# Side-chain swaps in an antibody against a Chloroflexota cupin

Target, a cupin domain-containing protein from Chloroflexota (possibly one domain of it): MDKTYPDPAPIVEAAAVAWSEHPRFRDIGMKSLLAADANPLAGVNIVRVPPTGVIGRHLHIKEIETVYVLSGQTMLTLGDSDYDFNVGQIVAIPAGLEHALVNTGSETVELLCIFTPPLS

Starting antibody Fv: VH: QVQLVQSGAEVKKPGSSVKVSCKASGGTKSSYGASWVRQAPGQGLEWMGGIISSTGRTNYAQKFQGRVTITADESTSTAYMELSSLRSEDTAVYYCARRQTISPVLKKPVTRSSRIWGQGTTVTVSS VL: QSALTQPASVSASPGQSITISCTGTSSEDLGYMSVSWYQQHPGKAPKLLIFDNSKRPSGVSHRFSGSKSGNTASLTISGLQAEDEADYYCASRGDILESVFGTGTKVTVL

Predicted starting complex, target first:
Amino acid sequence: MDKTYPDPAPIVEAAAVAWSEHPRFRDIGMKSLLAADANPLAGVNIVRVPPTGVIGRHLHIKEIETVYVLSGQTMLTLGDSDYDFNVGQIVAIPAGLEHALVNTGSETVELLCIFTPPLS
Amino acid sequence: QVQLVQSGAEVKKPGSSVKVSCKASGGTKSSYGASWVRQAPGQGLEWMGGIISSTGRTNYAQKFQGRVTITADESTSTAYMELSSLRSEDTAVYYCARRQTISPVLKKPVTRSSRIWGQGTTVTVSS
Amino acid sequence: QSALTQPASVSASPGQSITISCTGTSSEDLGYMSVSWYQQHPGKAPKLLIFDNSKRPSGVSHRFSGSKSGNTASLTISGLQAEDEADYYCASRGDILESVFGTGTKVTVL
């Protein structure tokens, strides 16, 4: 059987992706792991929140944001309610729901963030 | 049930400072921080600032920037607000307030109040 | 710090219903914000009546209801009673720990 496969291009090692400044939030780091050209149905980022760091109040009009905590301790605000949101926990934030996040621990928080559909 | 108990009334001279305490009692395991709100006689509620107890991060209203200092002592579950360079218009009742977080491991809690207020501390600034 | 706009006063007779409006500013569009409502009797701390636009904490009478449409939130008090005579404040969340309060409404029961 002589099937050729496309080059194995799409495997991404997150550790090899450089941190950039988050385009929206000061002092917040971001890695874009998968963009719309790789997955037209979902965008995937890692976000880094330093100790005392804050992702200020915001929303996404069209996108559901799924957030999984890779490390650290946070307070997650959804609308008018506040949640302990720590390593190993996950949430799907509906489109149109305001939210914010605070690093409440002494270590850097890392978040896996998945947008459906991808952010434009 | 969680209660916030504030320090007693104070009479101060212009130019001095006041430090108001706010102690939480009654099982405050998920408390994340404290806010301070004041109310001058006959006036509305005015947010002054707050602190996230675990990190010491503060956020102050622009009007009070430079005159207000908010601190927390996690070991005693007590927050403090210090206002310096007092003027007669700082005469007010000073409230502390806390928001309790919801633990996602437990069943979705009934919406009992997540906003807890202290009884208020009257500060009078007069010569 | 800007304040949300409320009418200065509202009055009605016992048993009637009243509605208190709360309008966002140019910097605080309530269409994107969760709104809460507080009741304050003289000499007392504020008490939370409504959060997340329309939810009641445990122990708050169903006579109090909240709604929001566009840049305007509303608190309705049905079956007005003498003890409802108080000041009422709407509030929204700003940045972390920040509360943006309305100008306050004095409710008088005639």

The site spanned target strands carrying M75, T77, D82, Y83, D84 and V102, and loops carrying T52, V54, R57, L59, G79, D80, E98 and T104. Antibody residues are marked VH or VL, and numbering runs sequentially along each chain.

Nothing was measured in a lab: every structure and every effect came from computer prediction. Each variant was compared with the template, meaning the best design up to that point.

## 1. VH T101I

VH T101, in CDR-H3, lay against target M75, D82 and Y83 and hydrogen-bonded to D84. The swap to isoleucine ranked higher and became the template.

Isoleucine gave up the hydrogen bond but packed against all of these residues, while contacts around CDR-H2 rearranged. It branches at the beta carbon, as threonine does, so it probably added nonpolar surface while keeping a suitable shape.

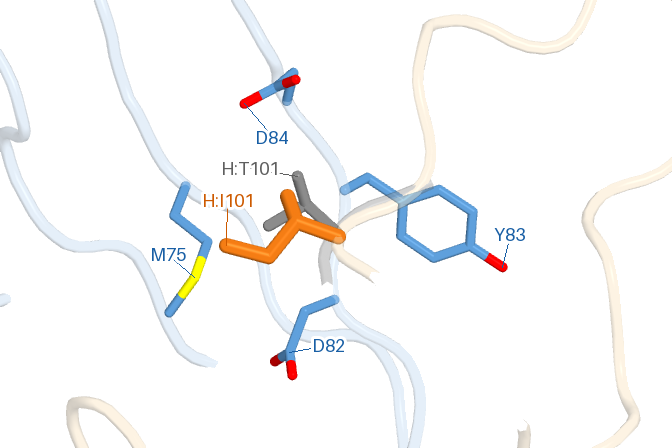
VH T101I beside target M75, D82, Y83 and D84, with the old side chain gray, the new one orange and the target's residues blue. Dashes in these pictures mark polar contacts in a single prediction; the text follows the consensus of the predictions, so the two can differ.

## 2. VH I52M and VH T55M

In CDR-H2, VH I52 touched target M75 and VH T55 touched target T104. With methionine at both positions, the design underperformed badly in silico.

Both methionines reached target V102, and VH M55 also met target T52. However, VH R57 and VL D95 lost hydrogen bonds to the target's backbone. The longer side chains may have displaced their neighbors, though neither swap was tested alone.

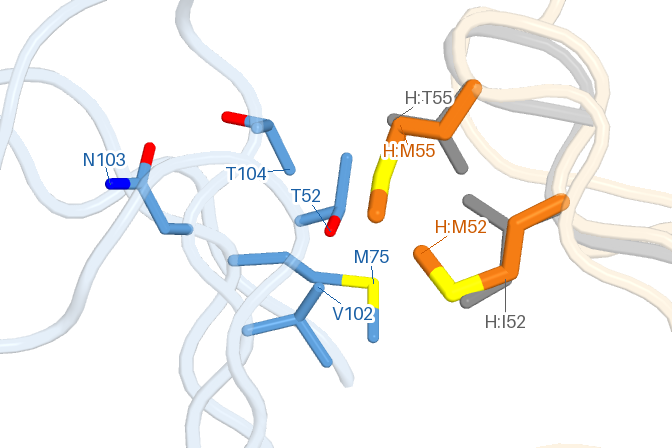
VH I52M and T55M near target T52, M75, V102, N103 and T104, with the old binder laid onto the new pose.

## 3. VH R115E

VH R115, in CDR-H3, formed a salt bridge with target D80. Reversing its charge was predicted to diminish binding sharply.

The model found no reliable placement for the antibody. Repulsion between the new glutamate and target D80 was a likely cause.

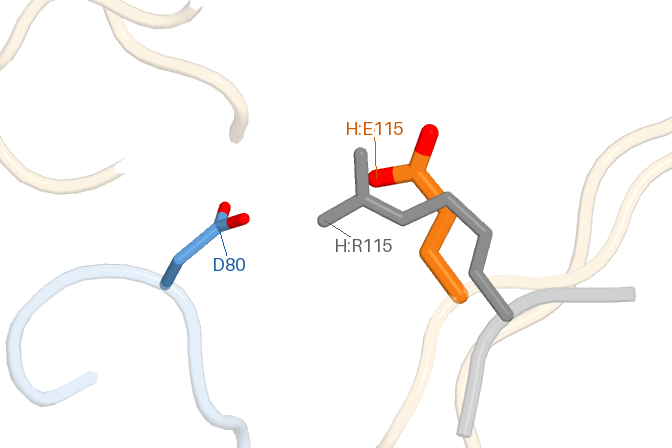
VH R115E with target D80.

## 4. VH R115K

Here the arginine paired with target D80 became lysine, keeping the positive charge. This variant ranked level with the template and was not retained.

Lysine made no persistent contact with the target. The salt bridge therefore seemed dispensable, suggesting that glutamate had done harm mainly by adding negative charge.

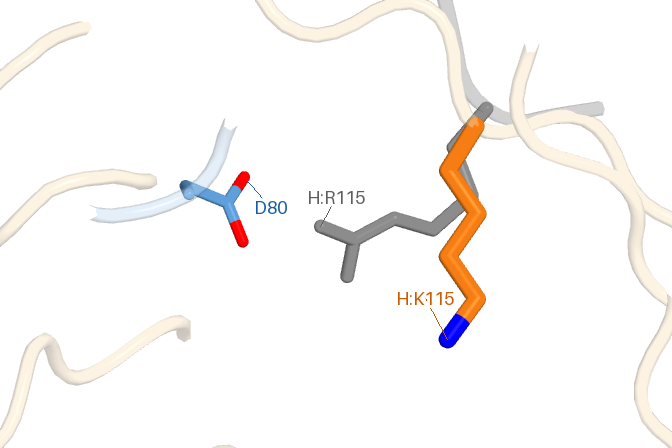
VH R115K with target D80.

## 5. VH I101Y

Tyrosine replaced VH I101, which rested on target M75, D82, Y83 and D84. The variant ranked far lower.

No dependable complex emerged. A large, rigid ring probably could not fit the space that had held threonine and isoleucine.

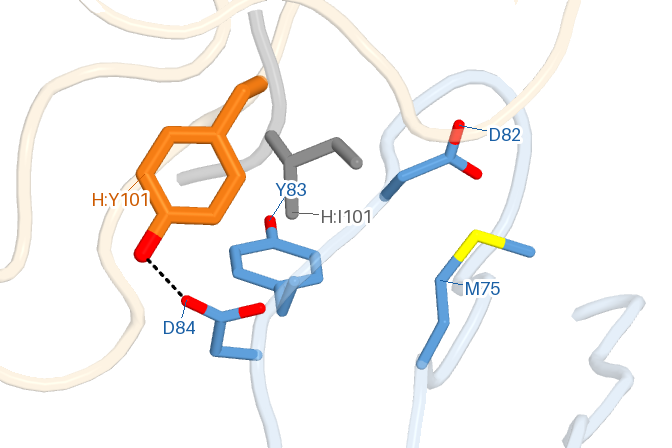
VH I101Y among target M75, D82, Y83 and D84.

## 6. VH R99N and VH P104L

In CDR-H3, VH R99 formed salt bridges with target D80 and D82 and hydrogen-bonded to the D80 backbone. VH P104 leaned on target Q89. Swapping them for asparagine and leucine greatly diminished predicted binding.

The antibody's position became uncertain. Asparagine lacks the charge and reach of arginine, while removing proline can loosen a loop, so either swap could have contributed.

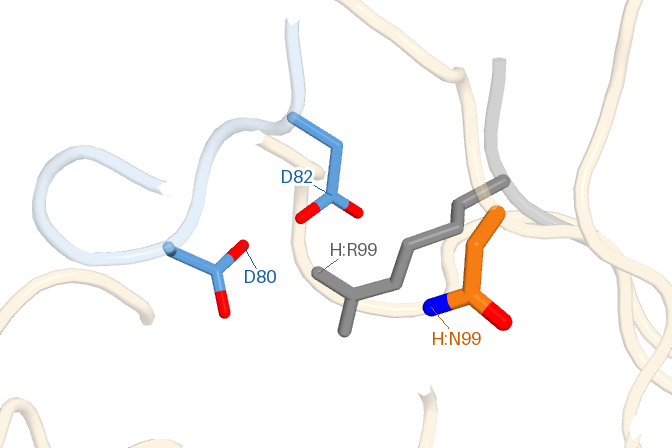
VH R99N near target D80 and D82, with the variant laid onto the earlier design's pose.

## 7. VH R99A and VL G31Q

Alanine replaced VH R99, the partner of target D80 and D82, and glutamine replaced VL G31, which grazed target L59 from CDR-L1. In silico, the pair underperformed by a wide margin.

Again, no convincing arrangement was found. Variants 6 and 7 both removed VH R99, which hinted that its charge mattered, but each carried a second swap.

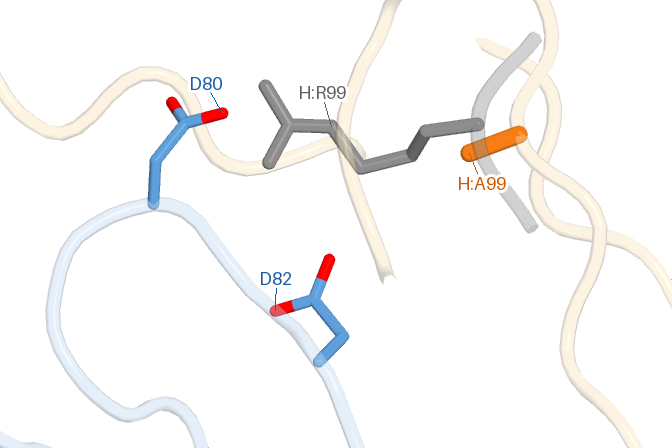
VH R99A near target D80 and D82, with the variant laid onto the earlier design's pose.

## 8. VH I102E and VL R93N

VH I102 made backbone-to-backbone hydrogen bonds with target D82 and D84 and packed against Y83. VL R93, in CDR-L3, hydrogen-bonded to target T77 and formed a salt bridge with D82. With glutamate and asparagine in their places, the design ranked much lower.

The model could not settle on a complex. Both swaps made the antibody more negative beside an acidic strand, a plausible cause, but their effects could not be separated.

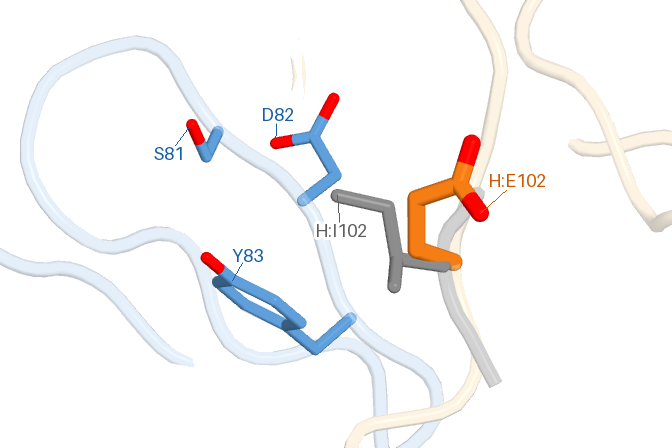
VH I102E beside target S81, D82 and Y83.

## 9. VH S113K

VH S113, in CDR-H3, had no lasting contact with the target. Lysine there was predicted to diminish binding severely.

No trustworthy placement resulted, and the contacts did not explain why. The long side chain may have crowded the loop or changed its shape.

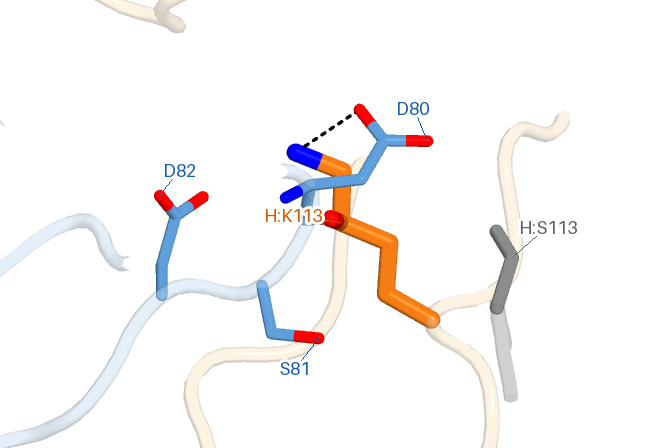
VH S113K with target D80, S81 and D82.

## 10. VH P104F and VL D52S

VH P104 touched target Q89. VL D52, in CDR-L2, lay against target G79 and D80 and hydrogen-bonded to the D80 backbone, bringing like charges close. Swapping in phenylalanine and serine left the ranking essentially unchanged, so the template stayed.

Phenylalanine found no stable partner and serine only brushed target D80, while VH S103 gained a hydrogen bond to target D84. Relief of repulsion may have offset the lost contacts.

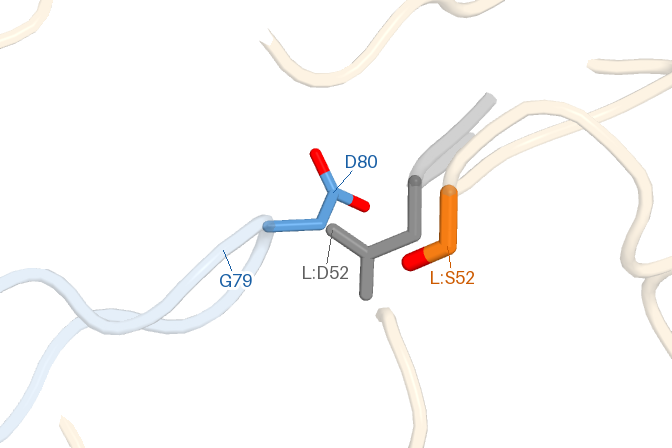
VL D52S near target G79 and D80.

## 11. VL S34E and VL D52S

VL S34, in CDR-L1, packed against target G79 and D80 and used its backbone to hydrogen-bond to target E98. It became glutamate, while VL D52, next to target D80, again became serine. The variant performed on a par with the template in silico and was set aside.

Glutamate kept the G79 contact and the backbone bond, and serine again scarcely met D80. A bond made by the backbone can survive a side-chain swap, which may explain the tolerance.

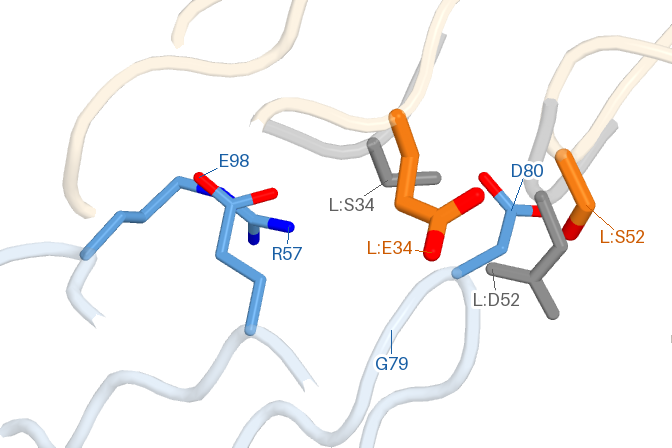
VL S34E and D52S with target R57, G79, D80 and E98.

## 12. VH S103R and VL Y32H

VH S103 lightly touched target D84, and VL Y32 rested on target L59. Arginine and histidine in these places brought no clear change in predicted binding, and neither was kept.

Arginine packed against target D84 without forming a salt bridge. Histidine left L59 and skimmed target R57 and E98. Small gains and losses may have canceled.

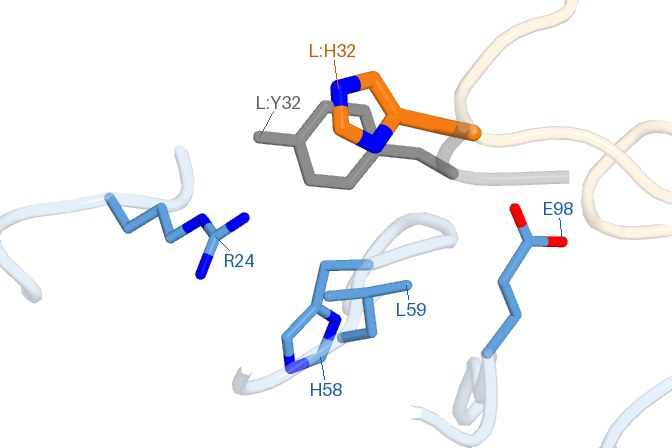
VL Y32H with target R24, H58, L59 and E98.

## 13. VH I101M

VH I101, seated against target M75, D82, Y83 and D84, became methionine. This variant ranked far below the template.

Methionine kept M75 and D84 but lost D82 and Y83, and VH R57 lost its hydrogen bond to the target T52 backbone. Together with the tyrosine result, this suggested that the position needed a compact, branched shape as well as nonpolar character.

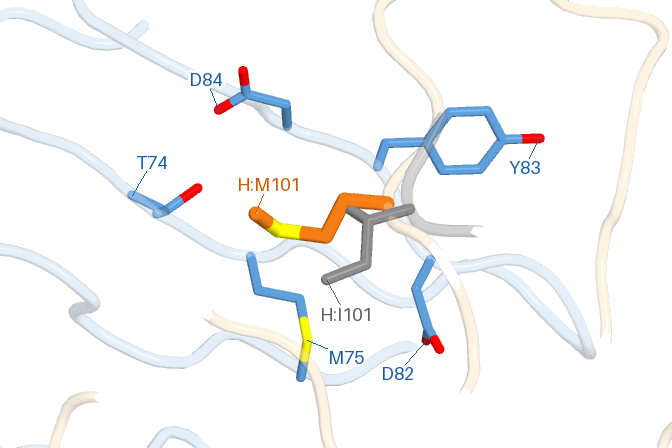
VH I101M among target T74, M75, D82, Y83 and D84.

## 14. VL R93A

Alanine alone replaced VL R93, which engaged target T77 and D82. Predicted binding diminished steeply.

The model no longer placed the antibody with confidence. This single swap showed that the arginine mattered, probably through its salt bridge and hydrogen bond. Its loss might also have been enough to explain variant 8.

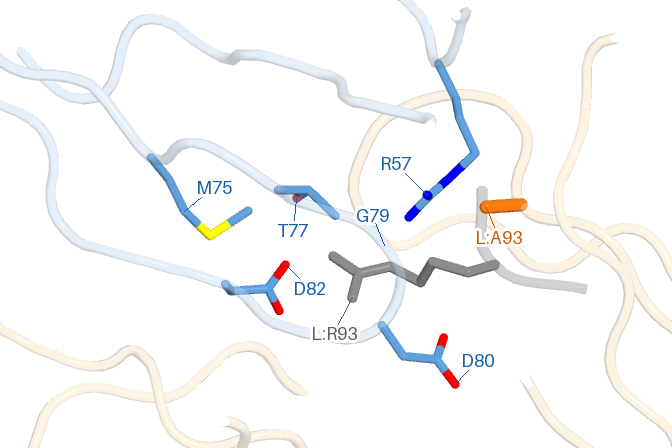
VL R93A with target R57, M75, T77, G79, D80 and D82.

## 15. VL S34V

Valine replaced VL S34, which lay on target G79 and D80 and bonded through its backbone to E98. The two designs ranked about equally, and the template stood.

Valine preserved these contacts, so the serine hydroxyl appeared unnecessary. Elsewhere, VH T55 gained a hydrogen bond to the target's backbone and VL D52 lost one.

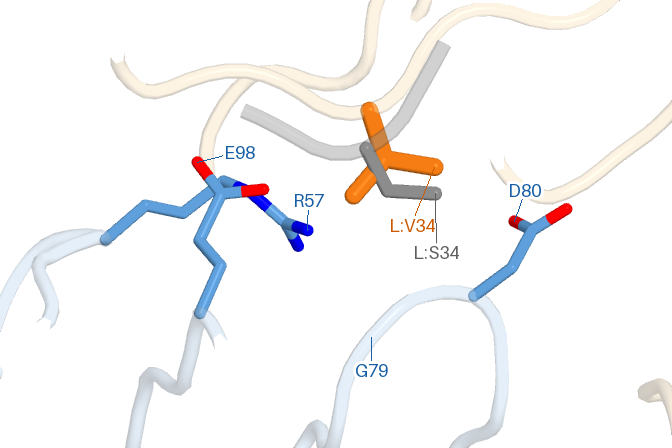
VL S34V with target R57, G79, D80 and E98.

## 16. VH S31N and VL S34V

VH S31, in CDR-H1, had no consistent target contact. It became asparagine, while VL S34, beside target G79, D80 and E98, again became valine. The pair outperformed the template in silico and replaced it.

Asparagine hydrogen-bonded to target D84, and valine added packing against E98. Since valine alone had been neutral, the longer reach of asparagine probably supplied the gain, although the swaps may have cooperated.

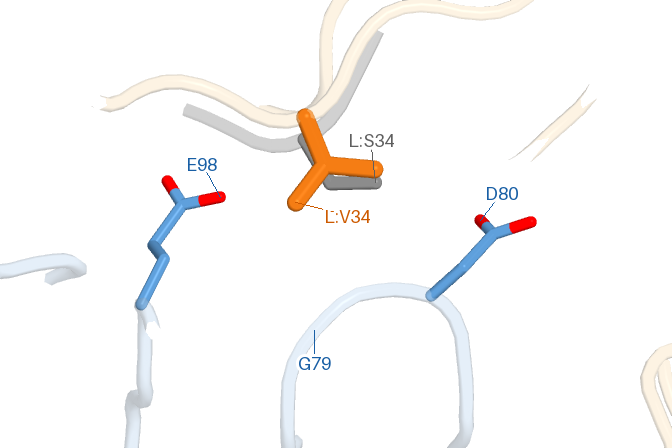
VL S34V beside target G79, D80 and E98.

## 17. VH G33I and VH I52V

VH G33, in CDR-H1, made no regular contact with the target, while VH I52 packed against target M75. Swapping them for isoleucine and valine was predicted to boost binding, and both were carried forward.

VH I33 took over the M75 contact, and VH V52 met target T104. The shorter valine may have made room for the new isoleucine, but neither could be credited separately.

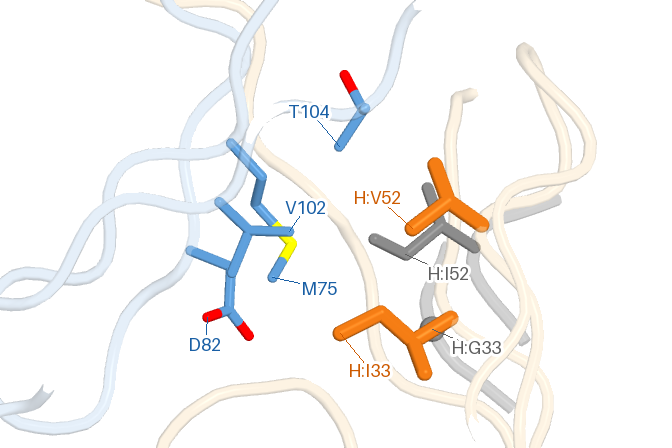
VH G33I and I52V with target M75, D82, V102 and T104.

## The final design

Variant 17 was the best overall, combining VH S31N, G33I, I52V and T101I with VL S34V. It ranked far higher than the start, with moderate confidence in its predicted interface.

Final sequence: VH: QVQLVQSGAEVKKPGSSVKVSCKASGGTKSNYIASWVRQAPGQGLEWMGGIVSSTGRTNYAQKFQGRVTITADESTSTAYMELSSLRSEDTAVYYCARRQIISPVLKKPVTRSSRIWGQGTTVTVSS VL: QSALTQPASVSASPGQSITISCTGTSSEDLGYMVVSWYQQHPGKAPKLLIFDNSKRPSGVSHRFSGSKSGNTASLTISGLQAEDEADYYCASRGDILESVFGTGTKVTVL

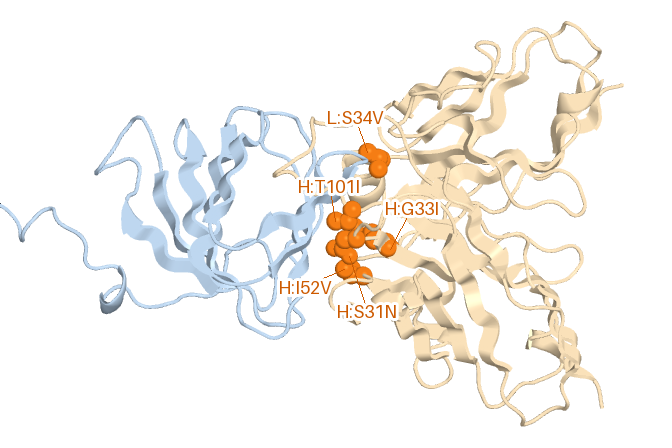
The whole final complex, with the target pale blue, the binder pale orange and side chains that differ from the start as orange spheres.

## What the predictions favor

The predictions favored branched, nonpolar side chains around target M75, above all isoleucine at VH 101. Isoleucine at VH 33 paired with valine at VH 52 also helped. Next to these, VH I102 paired its backbone with the target strand at D82 and D84.

At the acidic patch, the models favored arginine at VL 93 for target D82 and, less certainly, at VH 99 for target D80 and D82. VH 115 accepted arginine or lysine. Target D84 appeared to suit a neutral hydrogen-bond donor, asparagine, at VH 31. VL 34 was permissive, probably because its backbone made the bond to target E98.

The predictions argued against tyrosine or methionine at VH 101, paired methionines at VH 52 and 55, glutamate at VH 115 and removal of VL R93. They also disfavored lysine at VH 113, so positive charge was useful only in particular places, even against this acidic site.